# Side-chain swaps in a minibinder for S-adenosylmethionine decarboxylase proenzyme

This site on S-adenosylmethionine decarboxylase proenzyme poses a problem of mixed chemistry. Its β-strands present aliphatic and aromatic side chains beside polar and charged ones, so a binder must cover greasy surface while accommodating groups that are costly to strip of water. The binder has 76 residues and meets the sheet mainly through its first and third helices. All structures and changes in binding described here come from computation, not experiment.

Target sequence: MIVGRHIIAELYGVKEELIAKEEVVRSIVEEVVDKAELTKVGSVYKQFNPHGVTGIVLIAESHVSIHTWPEYGLVNLDIFTCGDTSKVEKAFKLFLEKFKPESYRHYVLDRG

Starting binder, the first running best: GKEGQMLTKETAERWLEILQRAADITDDMTPQQAQEFIDELKEAVEGYKTEQAKQPLANSIGVIRILLYMAEKANQ

This is the structural model for those sequences.
């Protein structure tokens, strides 16, 4: 029985200014979560020194997490929901639109 | 249950509080503190042993481990 959908992705060639500082990453992630209609419970972000961000957004039935390495232009995304799985796909598409990576790879996993 | 045992809003808020405390330690996290945070997360989700709870828990544990890794790297 499939109870959820999980997208795990690596985005490459992402501009440093989009992923170096927490304020910018938080703004992008929060907009994506909102536009994908994921019901956010809350979030935690950590700014690393000298740059790089880790964030997690908890949704009642799901999560979104992000880790950035500006020195490599790299973003790691983890998007999971047990509810309407189309929301995971919408969120991923929005992340691609916001981060505009030169390339990416991803895995779609059905959980259950 | 029909929906399975999903994270309640209250449980997710408790997890976020735990994660925020871990993030606030900055470069001072020890392996013992990391394990304590992990144990708190597991305790907060006890009784939610469905896939819906397992994935957010595993992801949250991963966040704690990244925080520990970065703290250890900062102290090298």
């Amino acid at each position: 029985m499939i109870v959820g959908r999980h997208i795990i992705a690596e985005l490459y060639g992402v501009k440093e200014e989009l992923i170096a500082k927490e304020e910018v990453v938080r703004s992008i992630v929060e907009e994506v979560v909102d536009k994908a209609e994921l019901t956010k419970v809350g979030s935690v972000y950590k700014q690393f020194n000298p740059h790089g961000v880790t964030g997690i957004v908890l949704i009642a039935e799901s999560h979104v997490s992000i880790h950035t390495w500006p020195e490599y232009g790299l973003v790691n995304l983890d998007i999971f929901t047990c509810g309407d799985t189309s929301k995971v796909e919408k969120a991923f598409k929005l992340f691609l639109e916001k981060f505009k990576p030169e390339s990416y790879r991803h895995y779609v996993l059905d959980r259950g | 249950g029909k929906e399975g045992q999903m994270l309640t809003k209250e449980t997710a808020e408790r997890w976020l509080e735990i994660l925020q405390r871990a993030a606030d330690i900055t470069d001072d996290m020890t392996p013992q503190q990391a394990q304590e945070f992990i144990d708190e997360l597991k305790e907060a989700v006890e009784g939610y042993k469905t896939e819906q709870a397992k994935q957010p828990l595993a992801n949250s544990i991963g966040v704690i481990r990244i925080l520990l890794y970065m703290a250890e790297k900062a102290n090298q």

## 1. N59Y

Binder Asn59, on helix 3, rests against target His63 and hydrogen-bonds to target Ser65 and Asp78. Swapping it for tyrosine gives a predicted loss. The variant cannot be placed reliably, but the ring may be too large for this polar spot.

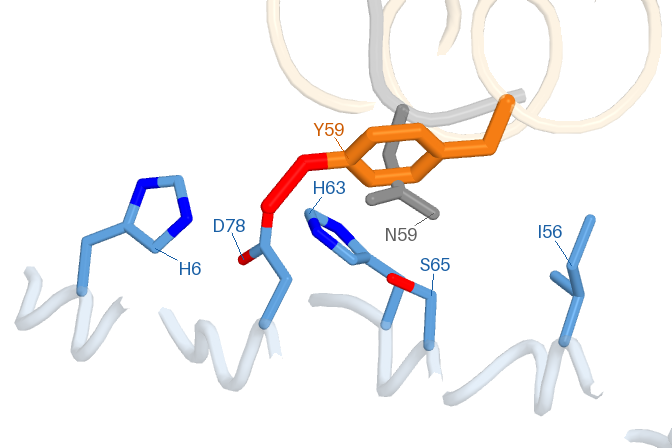
N59Y near target His6, Ile56, His63, Ser65 and Asp78, with the old side chain gray, the new one orange and target residues blue. Dashes in these pictures mark polar contacts in a single prediction; some don't hold up in repeat predictions, and the text doesn't count them.

## 2. L7F/A23E

Binder Leu7, in a loop, grazes target Ala60, while binder Ala23, on helix 1, meets target Lys46 and hydrogen-bonds to it through the backbone. The modelled interaction gets weaker with this pair. No dependable pose emerges, and neither swap can be blamed separately.

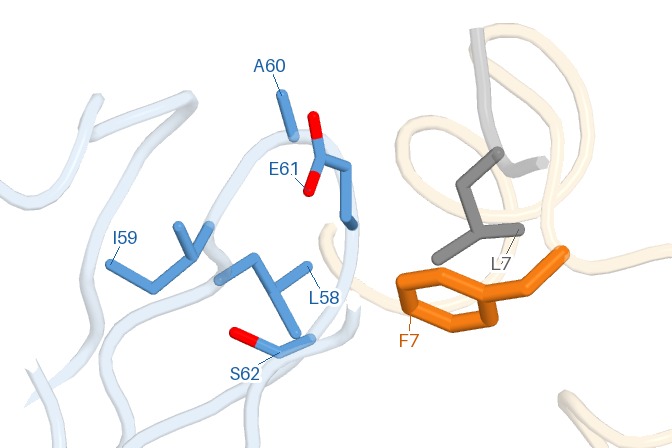
L7F beside target Leu58, Ile59, Ala60, Glu61 and Ser62.

## 3. P56Y

Binder Pro56, on helix 3, only brushes target Ser62, His63 and Phe80. With tyrosine, predicted affinity is essentially unchanged, and the start remains the running best. The ring lies against target Leu58, Ser62 and His63, and the residue hydrogen-bonds to the backbone of target Ile59 and Ser62. The cost of desolvating these polar groups may cancel the added contact.

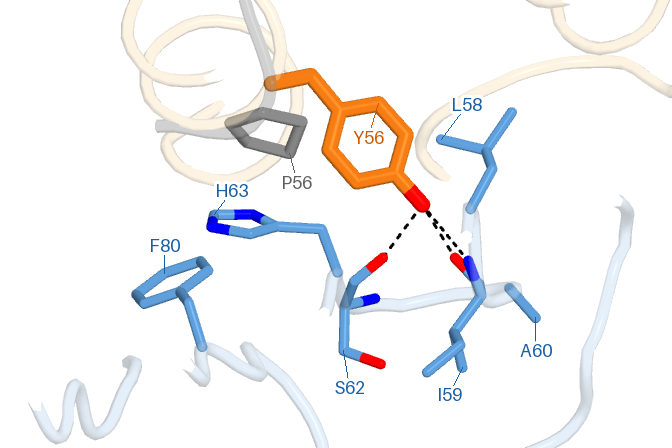
P56Y among target Leu58, Ile59, Ser62, His63 and Phe80.

## 4. V63A

Binder Val63, on helix 3, sits against target Ile56. Trimming it to alanine is predicted to destabilize the complex. The resulting pose is uncertain, though a lone methyl group probably covers this hydrophobic part of the strand less well.

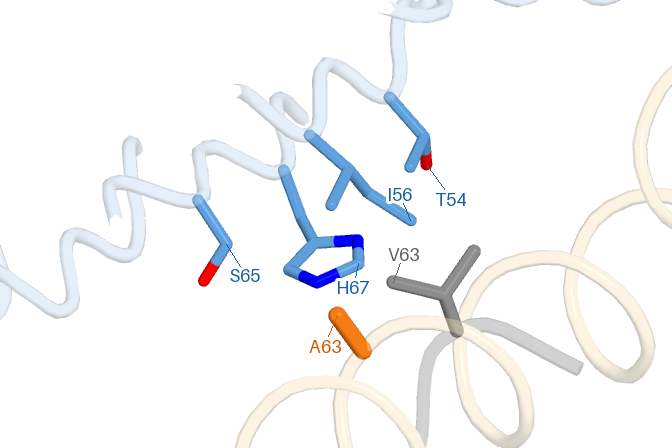
V63A facing target Thr54, Ile56, Ser65 and His67.

## 5. A12M/P56V

Binder Ala12, on helix 1, contacts target Val41, and binder Pro56 skims target Ser62, His63 and Phe80. Together the swaps are predicted to boost binding, and this variant becomes the running best.

Binder Met12 reaches target Leu58 as well as Val41, while binder Val56 makes only glancing contacts. Binder Gln52 trades its contact with target Cys82 for a hydrogen bond to the backbone of target Ala60. Longer hydrophobic reach and removal of a helical proline could both help, but their shares are unresolved.

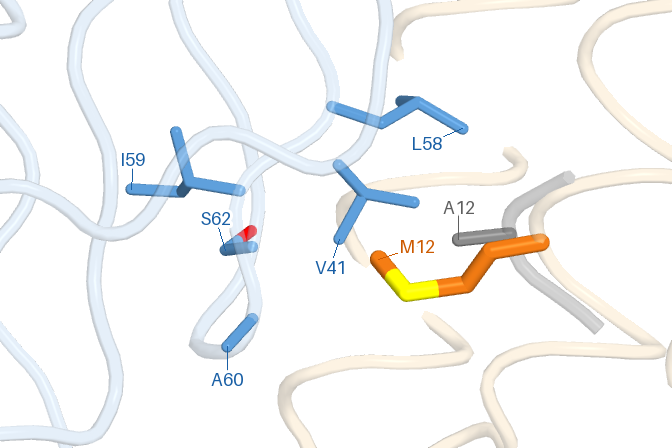
A12M near target Val41, Leu58, Ile59 and Ala60.

## 6. L16R/L19F

On helix 1, binder Leu16 covers target Val41, Gly42, Ser43 and Leu58, and binder Leu19 touches target Val44 and Ile56. The predicted loss is large, and no trustworthy pose remains. Burying a charge, crowding in a ring, or both could be responsible.

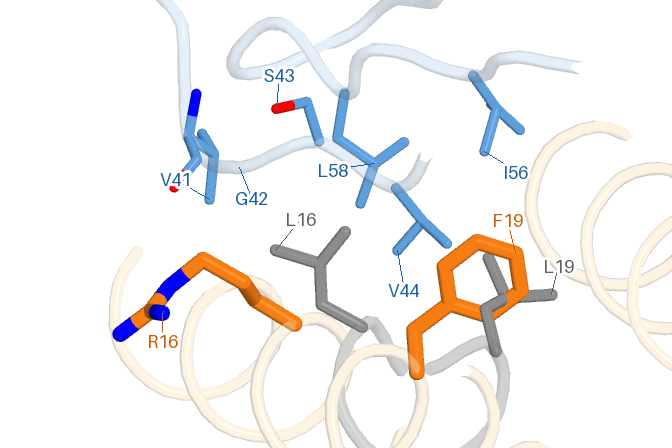
L16R/L19F opposite target Val41, Gly42, Ser43, Val44, Ile56 and Leu58.

## 7. M12V

Binder Met12 spans target Val41 and Leu58. Predicted affinity is lower with valine, so methionine stays. The new residue reaches only target Val41, which binder Leu16 no longer touches, although binder Met70 picks up target Trp69. Valine is probably too short, and its β-branching also suits a helix less well.

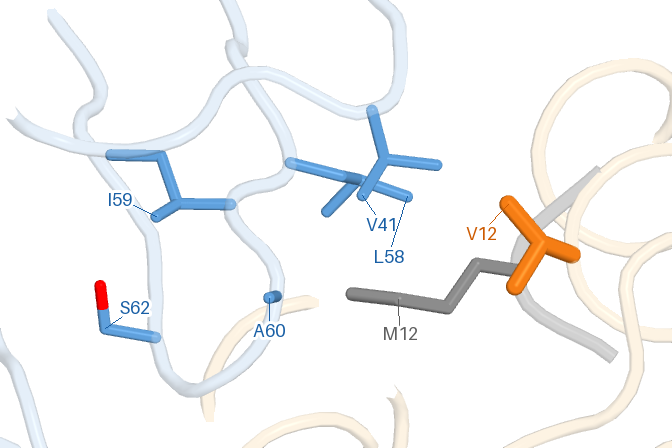
M12V beside target Val41, Leu58, Ile59 and Ala60.

## 8. L19A

Binder Leu19 lies across target Val44 and Ile56. With alanine, the modelled interaction gets much weaker. The binder has no reliable placement, plausibly because the swap leaves a hollow in the hydrophobic middle of the interface.

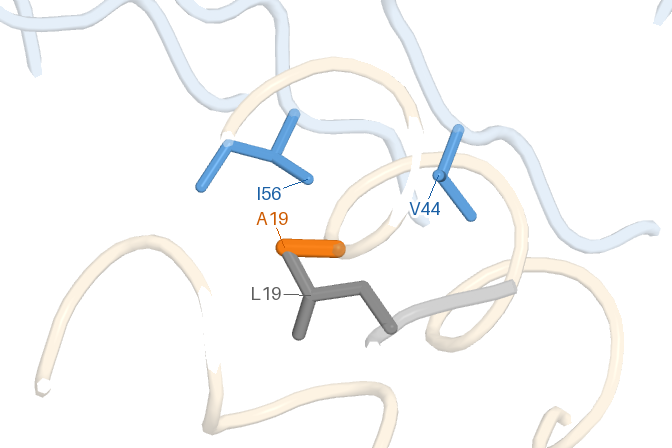
L19A overlaid on the earlier design's pose, with target Val44 and Ile56.

## 9. L16Y

Binder Leu16 nestles against target Val41, Gly42, Ser43 and Leu58. Tyrosine here is predicted to diminish binding sharply. Its contacts cannot be assigned, but the shallow space over the target's glycine may not accept a rigid ring with a polar tip.

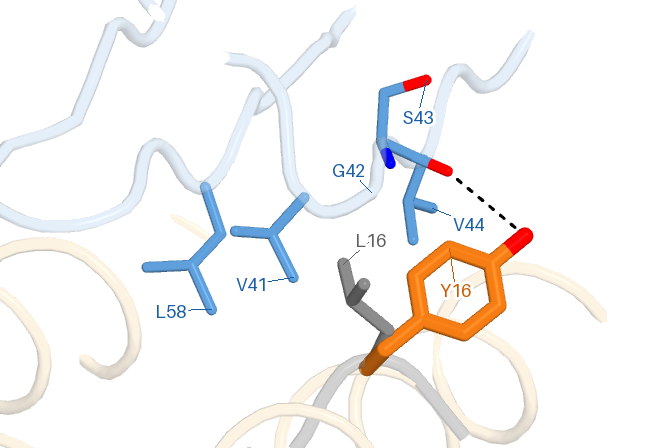
L16Y over target Val41, Gly42, Ser43, Val44 and Leu58.

## 10. Q20K

Binder Gln20, on helix 1, leans on target Val44. Lysine brings a predicted gain and enters the running best. It makes only faint contact with that valine, and binder Glu51 loses its salt bridge to target Arg111. These contacts do not explain the gain.

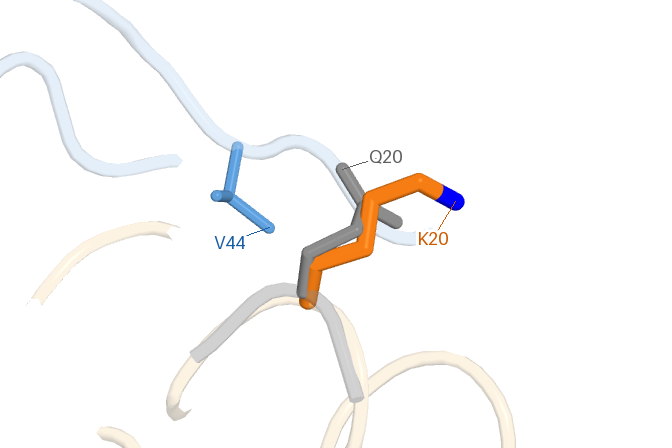
Q20K next to target Val44.

## 11. E51Q/M70W

On helix 3, binder Glu51 contacts target Val3, Phe80 and Arg111, and binder Met70 meets target Phe48. The pair is predicted to destabilize the complex severely.

Binder Gln51 hydrogen-bonds to target Arg111 but leaves Val3 and Phe80, while binder Trp70 touches target Phe48 and Trp69. Elsewhere, binder Val63 gains target Ile56 and binder Gln52 loses target Ser62. Removing a negative charge near the arginine may be costly, as may the bulky indole, but the two effects cannot be separated.

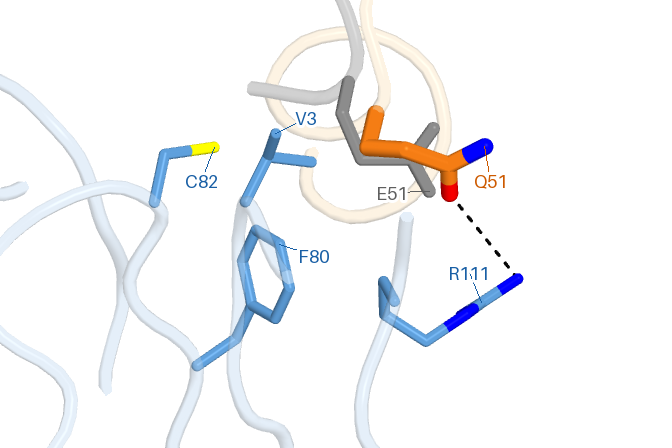
E51Q among target Val3, Phe80, Cys82 and Arg111.

## 12. K20Q/T26A

Binder Lys20 grazes target Val44, and binder Thr26, in a loop, hydrogen-bonds to target Lys46. Predicted affinity is higher with both swaps, which are carried forward.

The restored binder Gln20 again rests on target Val44. Binder Ala26 lies against target Lys46, which now forms a salt bridge with binder Asp27. This design outranks variant 5 while differing from it only by T26A, which points to that swap as the useful one. Alanine may free the target's lysine to pair with the aspartate.

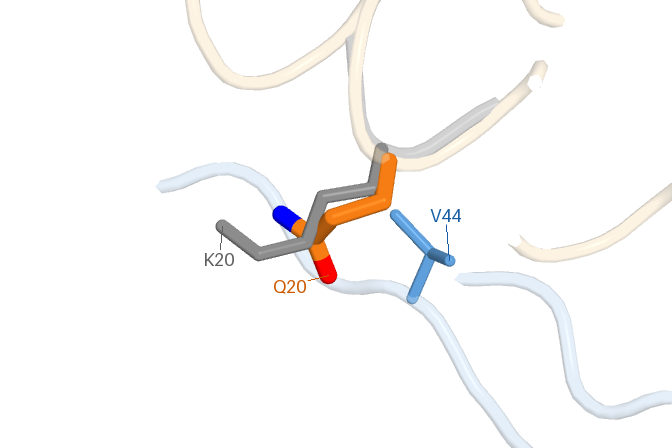
K20Q next to target Val44.

## 13. L16W

Binder Leu16 occupies the patch formed by target Val41, Gly42, Ser43 and Leu58. Tryptophan produces a large predicted loss, with no credible pose. Taken with tyrosine, and less directly arginine, this suggests that the patch has little room for anything bigger than leucine, even a hydrophobic side chain.

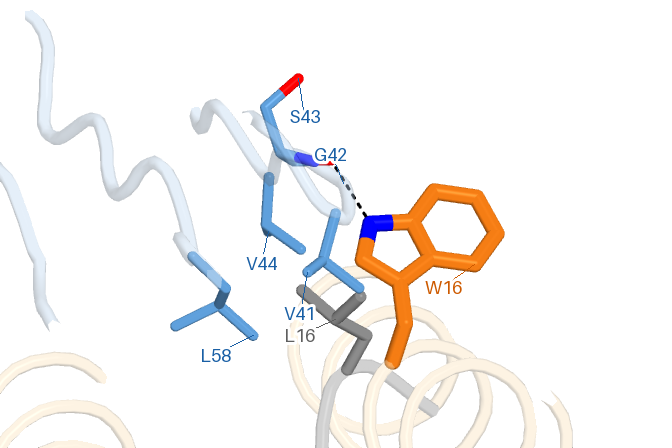
L16W over target Val41, Gly42, Ser43, Val44 and Leu58.

## 14. N59K

Binder Asn59 still touches target His63 and hydrogen-bonds to target Ser65 and Asp78. Predicted affinity is far lower with lysine. The new side chain forms a salt bridge with target Asp78 and contacts Ile56, His63 and Ser65, while binder Val63 gains target Thr54 and binder Gln20 loses target Val44. The ion pair probably cannot repay the burial of a long, charged side chain.

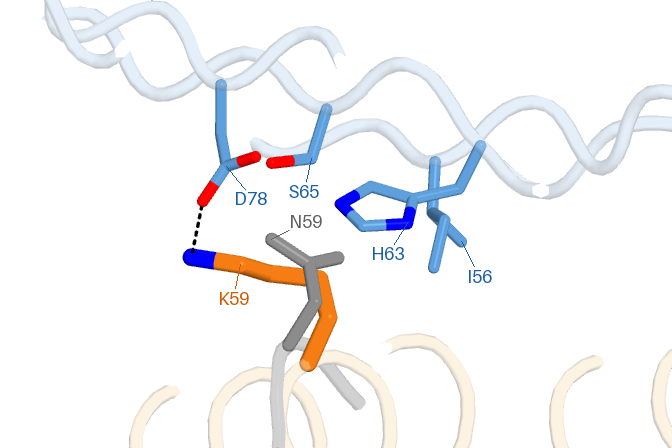
N59K facing target Ile56, His63, Ser65 and Asp78.

## 15. N59A

This swap removes the amide through which binder Asn59 bonds to target Ser65 and Asp78, beside His63. It is predicted to stabilize the complex and joins the running best. Alanine keeps only the histidine contact, binder Val63 gains target Thr54, and binder Leu19 slips off target Ile56. Given the tyrosine and lysine results, small size seems to matter more here than polar bonding, and alanine may also steady the helix.

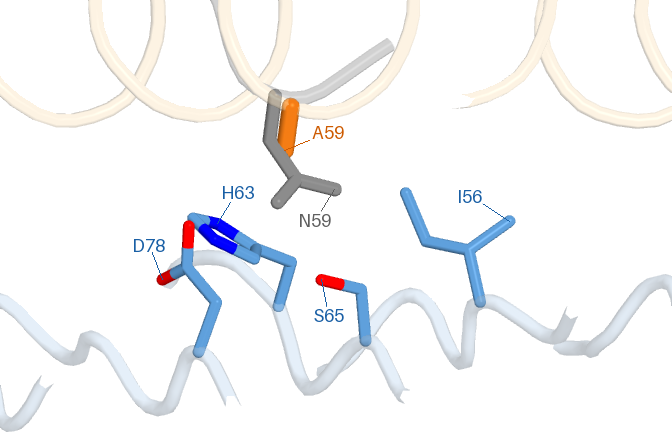
N59A facing target Ile56, His63, Ser65 and Asp78.

## 16. W15L

Binder Trp15, on helix 1, abuts target Leu58. The modelled interaction gets stronger with leucine, and the swap is kept. That contact survives and others appear: binder Met12 with target Ile59, binder Gln52 with target Cys82, and binder Val56 with target Leu58. The smaller side chain likely lets its neighbours settle closer to the target.

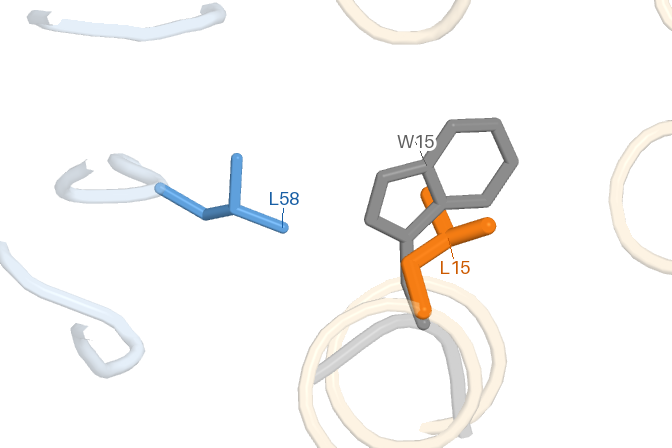
W15L against target Leu58.

## What this target wants from a binder

The best design overall is variant 16, which carries A12M/W15L/T26A/P56V/N59A. Its interface is confidently modelled, and its predicted affinity is far higher than that of the start.

Final sequence: GKEGQMLTKETMERLLEILQRAADIADDMTPQQAQEFIDELKEAVEGYKTEQAKQVLAASIGVIRILLYMAEKANQ

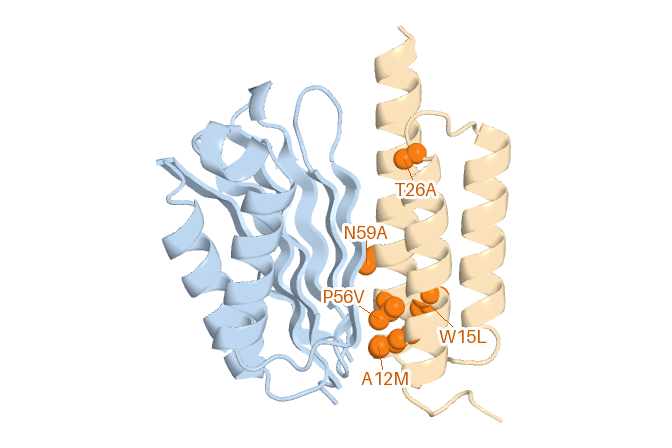
The final complex, with the target pale blue, the binder pale orange and side chains that differ from the start as orange spheres.

On binder helix 1, the predictions favor an aliphatic face over target Val41, Gly42, Val44 and Leu58. That means a long, flexible methionine at position 12 and leucines at 15, 16 and 19. In the following loop they favor alanine at 26, with binder Asp27 paired to target Lys46.

On helix 3, they favor alanine at binder position 59 beside target His63, and valine at 63 over target Thr54 and Ile56. Position 56 appears more tolerant. Binder Glu51 near target Arg111 and binder Met70 on target Phe48 are best retained, although they are only tested together. Binder Ile66 and Leu67 extend the interface but are never varied.

The predictions disfavor large aromatics at binder position 16, truncation to alanine at 19 or 63, and bulk or positive charge at 59. On this sheet, they favor a side chain of fitting size over one that merely adds a hydrogen bond or salt bridge.